Q: How does a small protein grip a helical surface crowded with arginines, whose charges are comfortable in water? That is the problem at this site on a DUF2218 domain-containing protein from Actinomycetes.

The target: MTVLTSRADVPTEAPARYAKQLLSHLGRRTTWTTDGDTSSAEIAGGTGRVAVGDGVLTLVAEASDAETLGRVQHVLGSHLERFGQRSELTVTWTGDVAPGPTPPARGEHRRPAEHG

The starting 75-residue minibinder: PSYELTEEDYKMLREIAEELVKGKKDNEREAMKEIDNYESVSLEDAESPEEREYYLRHIRVRRKAVREILKERRQ

This is the structural model for those sequences.
Amino acid sequence: MTVLTSRADVPTEAPARYAKQLLSHLGRRTTWTTDGDTSSAEIAGGTGRVAVGDGVLTLVAEASDAETLGRVQHVLGSHLERFGQRSELTVTWTGDVAPGPTPPARGEHRRPAEHG
Amino acid sequence: PSYELTEEDYKMLREIAEELVKGKKDNEREAMKEIDNYESVSLEDAESPEEREYYLRHIRVRRKAVREILKERRQ
Repeated sequence: MTVLTSRADVPTEAPARYAKQLLSHLGRRTTWTTDGDTSSAEIAGGTGRVAVGDGVLTLVAEASDAETLGRVQHVLGSHLERFGQRSELTVTWTGDVAPGPTPPARGEHRRPAEHG
Repeated sequence: PSYELTEEDYKMLREIAEELVKGKKDNEREAMKEIDNYESVSLEDAESPEEREYYLRHIRVRRKAVREILKERRQ
């Protein structure tokens, strides 16, 4: 019935570099199709898009249901935030469906014994 | 699946390295800090020894490209 869509515009001084890093890192099992400044691929059962703008990197997540949409958002957003942590990049998603609570899979805890 | 780097991989990795050292204030140390961060993320993501080695090969090429670009600029 409906394709759910969510978008995040991430201000950055290096949008092209972060796009290449995402494509390089995520390209092991998916094929990116690039048209101009926008690259698209199947991600986590939905579609992810990465668009390079002037001083901004735009992420788009598309899916047929909210659970899949959340997974696409997590894959794109968490990797960008981690690659950009020295620049304190923050990904904020907006769209037709507010993101549900994404499981804490930002890669910040798999070994809960780490504090210090 | 093959974990070998393709020519397209080398081109993209060099382009990343060029962007890491863009500008007069960029030096090898700052570029390497960015690569160190990428390495940390990639190794946390790796789910097998093969994936780990794949990411390490990409990272090694990126570091080498940074050093090569900066060496060329000194001349």

A: It has to offer something that repays the lost water. All structures and binding effects here come from computational prediction, not laboratory measurement. Each design mutates the parent sequence, the best binder so far, and only improvements carry forward.

Q: Binder E19, in helix 1, rests against target R17 and salt-bridges K20; loop residue E47 has no steady contact. Would skipping E19D with E47L mean missing a better binder?

A: Yes, predicted binding improves, and this becomes the parent sequence. D19 keeps both contacts, L47 grazes target R29, and binder Y38 replaces S42 in hydrogen-bonding target H25. Neither mutation can be credited alone.

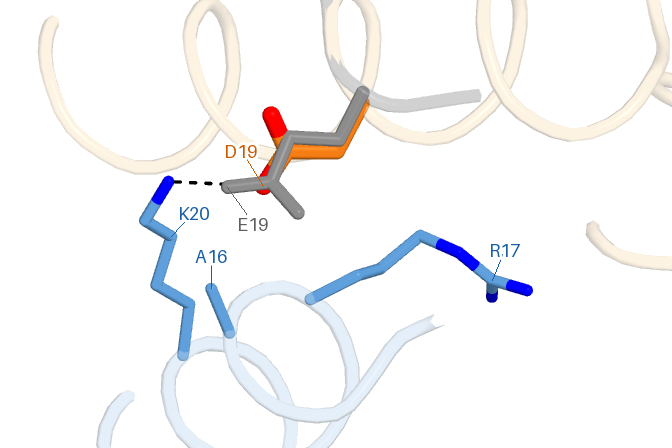
E19D near target A16, R17 and K20, with the old side chain gray, the new orange and target residues blue. These views use one predicted model apiece and draw its polar contacts as dashes; the discussion ignores those that don't recur across predictions.

Q: Binder L47 grazes target R29, while Y55, in helix 3, lies against target H25 and hydrogen-bonds its backbone. Will L47M with Y55L bind worse?

A: Yes, far worse in the prediction. M47 settles against R29, but L55 only brushes target H25 and R28. Losing the aromatic ring may be the cost.

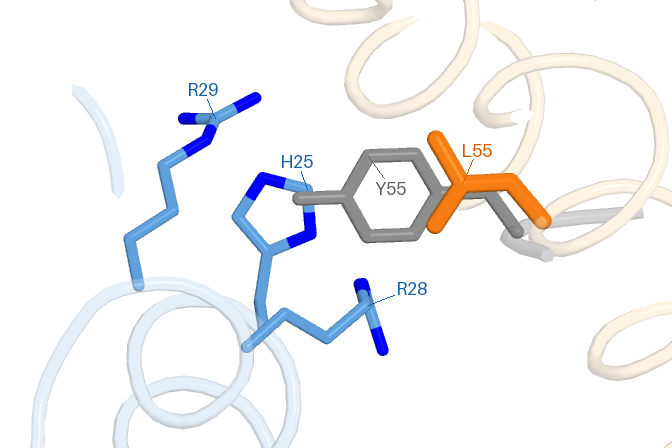
Y55L near target H25, R28 and R29.

Q: Binder K33, in helix 2, presses against the similarly charged target R86. True or false: K33Q strengthens binding.

A: False; predicted binding is essentially unchanged. Q33 keeps the packing and hydrogen-bonds R86, so the repulsion may cost little.

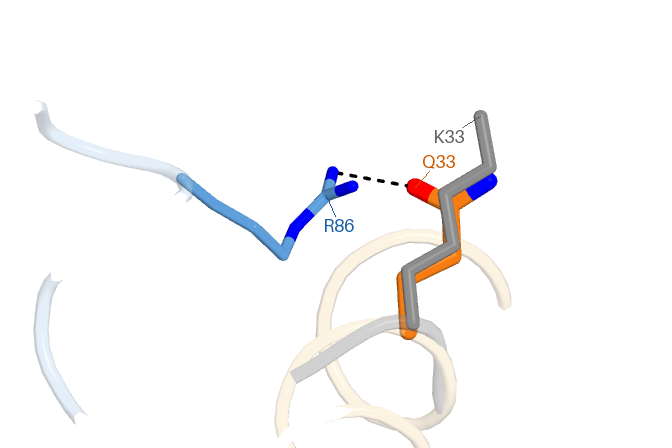
K33Q beside target R86.

Q: Binder E15, in helix 1, leans on target K20. How does E15D stack up against the parent sequence?

A: Behind it in modelled binding. D15 still meets K20, and the contacts don't explain the decline.

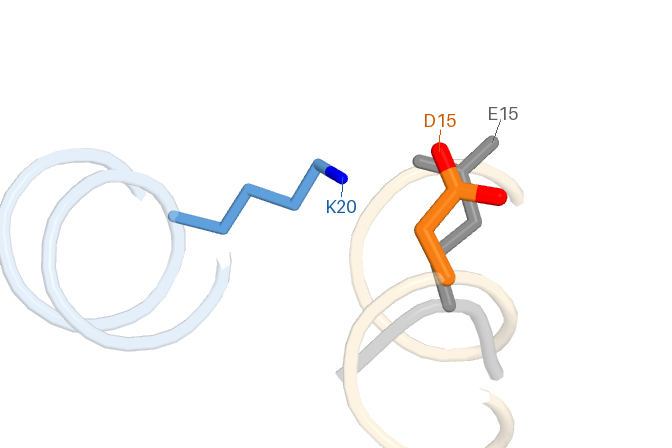
E15D beside target K20.

Q: Binder I16, in helix 1, nestles against target R17, K20 and Q21. I'm tempted to drop I16V. Would I miss a better binder?

A: No, drop it; predicted binding declines. V16 keeps R17 and K20 but loses Q21, suggesting isoleucine's extra carbon fills useful space.

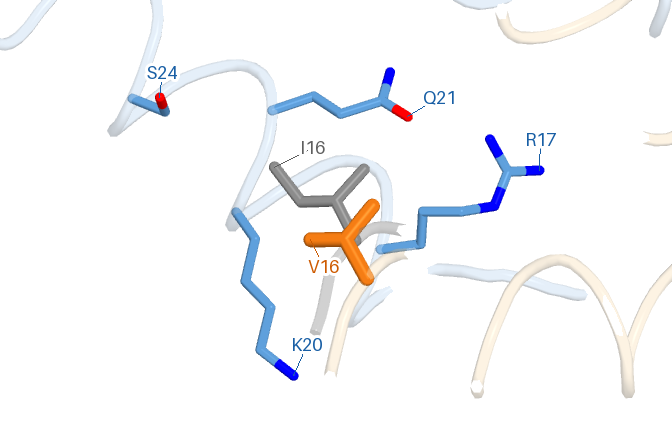
I16V among target R17, K20, Q21 and S24.

Q: Binder loop residue S2 skims target R28, and E34, in helix 2, salt-bridges target R86. Is S2I with E34Q going to bind worse?

A: Yes, the predicted loss is large. I2 still skims R28, while Q34 touches R86 without the salt bridge. That lost charge pairing is the likelier cause, though binder D19 also switches its bridge from target K20 to R17.

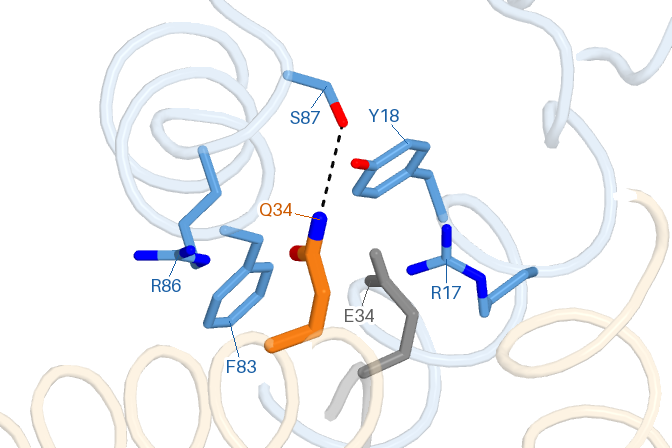
E34Q near target R17, F83 and R86.

Q: In helix 2, binder E30 salt-bridges target R86; binder D45 hydrogen-bonds target H25, H79 and R29 and salt-bridges R82. True or false: E30R with D45E strengthens binding.

A: False; computed binding gets much weaker. R30 loses R86. E45 keeps the histidine bonds but leaves R29 and R82, pairing with target R28. Charge reversal and extra length could both contribute.

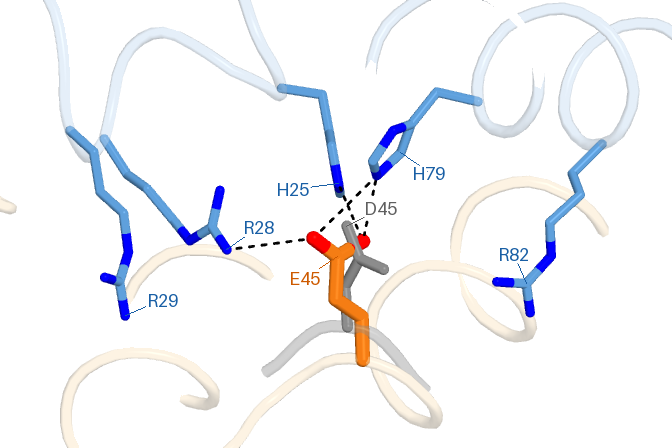
D45E among target H25, R28, R29, H79 and R82.

Q: Binder S2 skims target R28, and E44, in helix 2, salt-bridges target R82. How does S2M with E44I compare with the parent sequence?

A: Far behind in the prediction, with no reliable bound arrangement. Removing the acid may matter, but there are no new contacts to judge by.

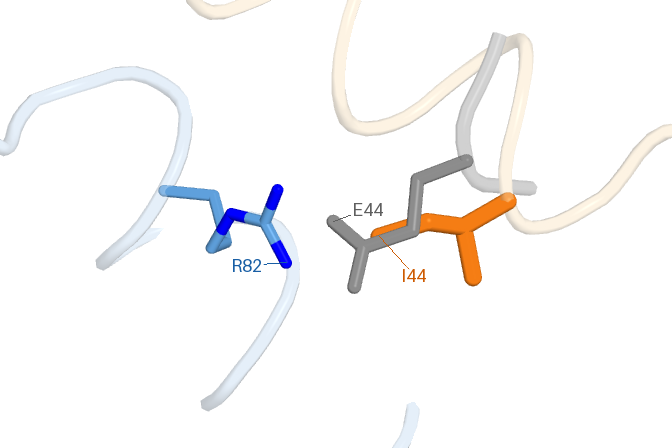
E44I beside target R82.

Q: Binder E30 pairs with target R86, and S42, also in helix 2, brushes target H25. Would dropping E30D with S42G forfeit a better binder?

A: No, modelled binding declines. G42 still brushes H25, D30 hardly reaches R86, and binder I16 loses some packing. The shorter acid may be responsible, or glycine may loosen the helix.

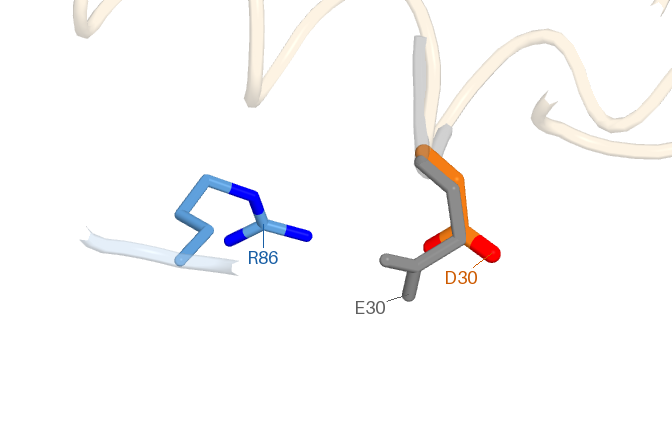
E30D beside target R86.

Q: Binder D19 contacts target R17 and K20; N37, in helix 2, hydrogen-bonds the backbone of target R82 and F83. Will D19E with N37F bind worse?

A: Yes, far worse by prediction, and no trustworthy complex emerges. Since the starting design accommodates E19, suspicion falls on the bulky phenylalanine, whose ring cannot make those bonds.

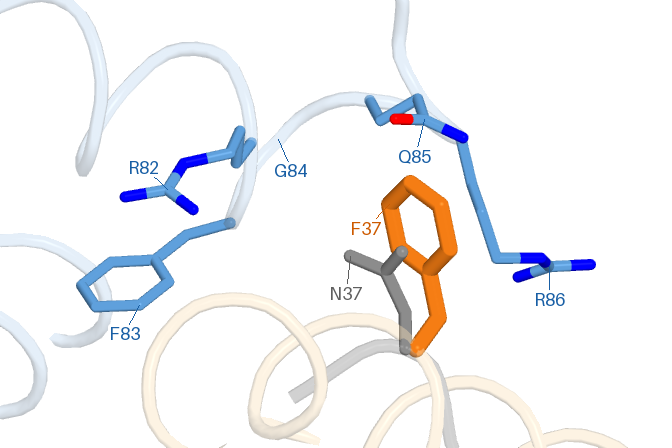
N37F laid onto the parent sequence's pose, near target R82, F83, Q85 and R86.

Q: Binder N37 holds that same backbone, and E51, in helix 3, salt-bridges target R29. True or false: N37D with E51Q strengthens binding.

A: False; predicted binding falls sharply. D37 trades the backbone bonds for a bridge to target R86, which binder E30 loses, and Q51 merely grazes target R28. Aspartate lacks asparagine's hydrogen-bond donor, a plausible cause alongside the lost bridges.

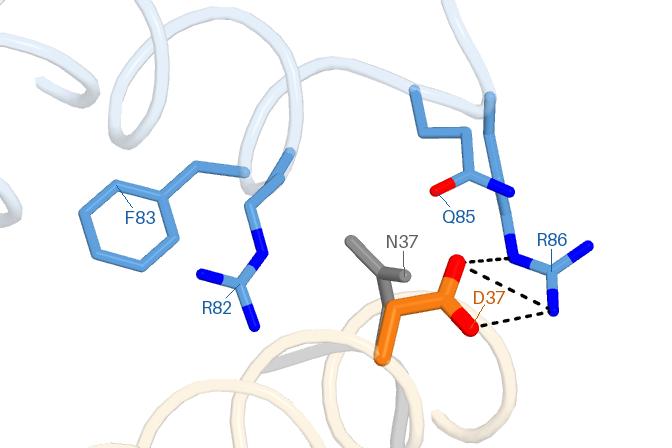
N37D near target R82, F83, Q85 and R86.

Q: Binder D19 touches target R17 and salt-bridges K20. Where does D19V stand against the parent sequence?

A: Behind it in computed binding. V19 keeps R17 but cannot pair with K20, which probably explains the loss despite new salt bridges elsewhere.

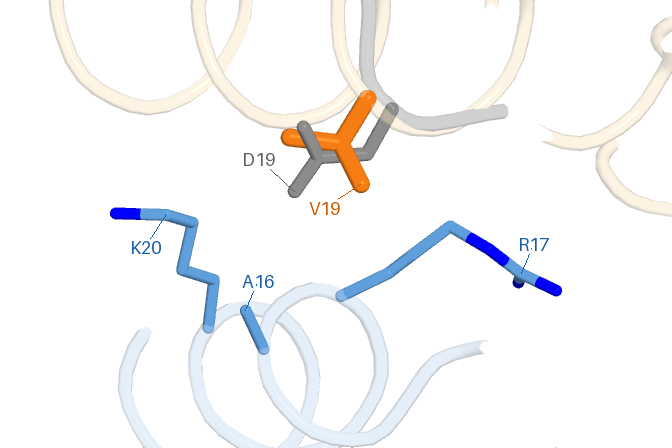
D19V near target A16, R17 and K20.

Q: The binder's terminal P1 brushes target R28, and Y55 holds target H25. If I skip P1K with Y55A, do I miss a better binder?

A: No, binding is expected to decline. Neither new residue makes steady contact, and binder Y38 loses its bond to H25. Again, the missing ring is a likely cause.

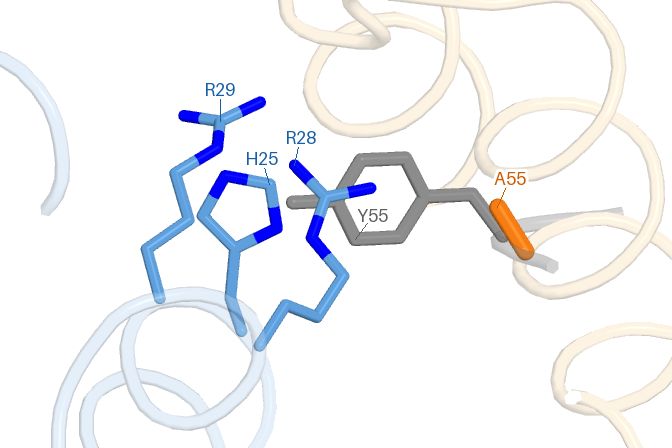
Y55A near target H25, R28 and R29.

Q: Binder Y38, in helix 2, hydrogen-bonds target H25 and lies against it and F83; binder E44 pairs with target R82. Will Y38E with E44Q bind worse?

A: Yes, much worse as modelled. E38 keeps F83 but leaves H25 for target Q21, and Q44 only hydrogen-bonds R82. Lost aromatic packing and lost charge pairing may both count.

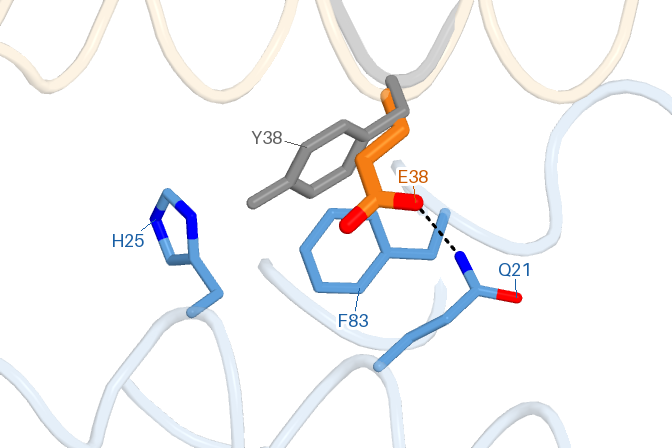
Y38E near target Q21, H25 and F83.

Q: Binder Y55 has its ring against target H25 and a hydrogen bond to that residue's backbone. True or false: Y55F strengthens binding.

A: True, predicted binding improves, and this becomes the parent sequence. F55 keeps the packing without the bond, while binder E4 and D9 gain contacts with target R28. The ring seems to matter, and shedding the hydroxyl may let the binder seat better.

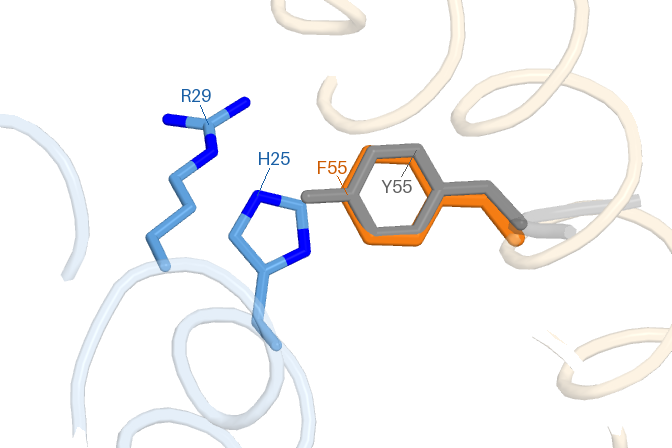
Y55F near target H25 and R29.

Q: Binder V41, in helix 2, sits against target R82 and F83. How does V41I stack up?

A: Behind the parent sequence in predicted binding. I41 keeps both contacts, but binder Y3, E4 and D9 lose target R28. The added bulk may shift the binder.

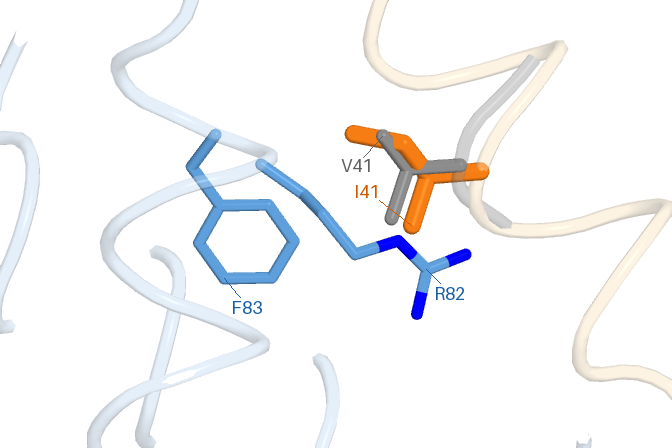
V41I beside target R82 and F83.

Q: Binder D45 now hydrogen-bonds target H25 and H79 and salt-bridges R29. Would dropping D45S mean missing a better binder?

A: No, predicted binding falls steeply, with no dependable placement on the target. Serine, short and uncharged, probably cannot sustain that network.

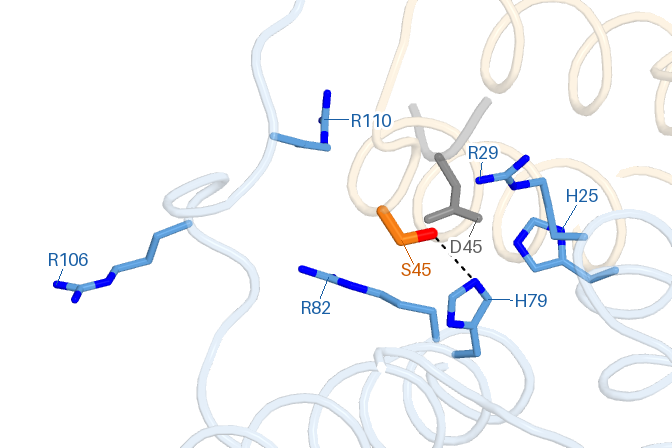
D45S near target H25, R29, H79 and R82.

Q: Binder G23, in helix 1, has no steady target contact. Is G23E going to bind worse?

A: No, about equally in the prediction. E23 touches target A14 and salt-bridges R17, but binder I16 and N37 lose contacts, perhaps offsetting the gain.

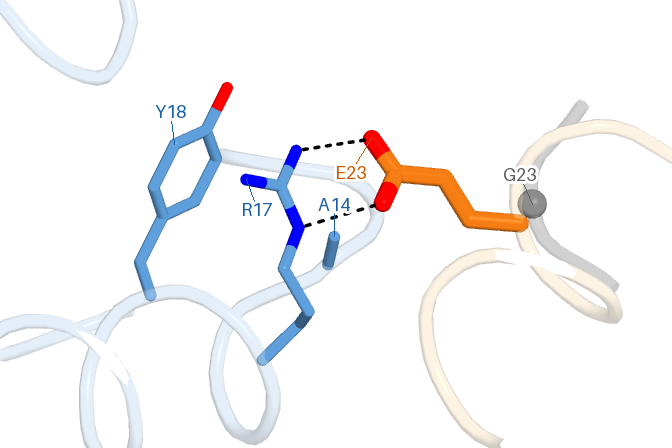
G23E near target A14, R17 and Y18.

Q: Binder L20, in helix 1, rests on target R17. True or false: L20I strengthens binding.

A: False; computed binding hardly changes. I20 also rests on R17, so either shape seems adequate.

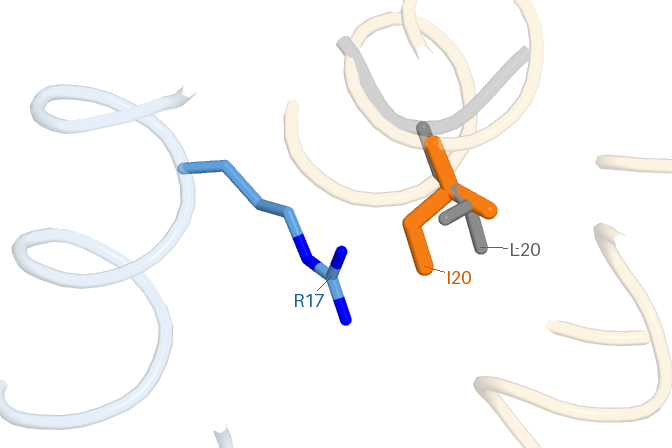
L20I beside target R17.

Q: Which design is best overall?

A: The one carrying E19D, E47L and Y55F. It is predicted to bind far better than the start, with a confidently modelled interface.

Its sequence: PSYELTEEDYKMLREIAEDLVKGKKDNEREAMKEIDNYESVSLEDALSPEEREYFLRHIRVRRKAVREILKERRQ

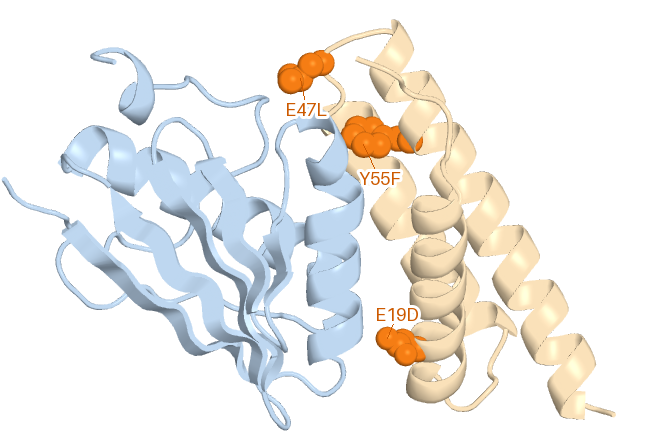
The final complex, with the target pale blue, the binder pale orange and side chains that differ from the start as orange spheres.

Q: So what does this target want from a binder?

A: The predictions favor well-placed acids: binder D45 at target H25, H79 and R29, and binder D19 at target K20. Paired mutations suggest, less firmly, keeping binder E30 and E34 for target R86, E51 for target R29, and N37's amide for the target backbone. Binder E44 also looks worth keeping, although its bridge to target R82 is absent from the final complex.

For packing, they favor aromatic rings against target H25, namely binder F55 and probably Y38, along with isoleucine at binder position 16 and valine at 41. They argue against removing those rings or neutralizing those acids, and even one carbon less at 15 or 16, or one more at 41, weakens modelled binding. Simply making the binder more negative, as K33Q and G23E do, brings no predicted gain.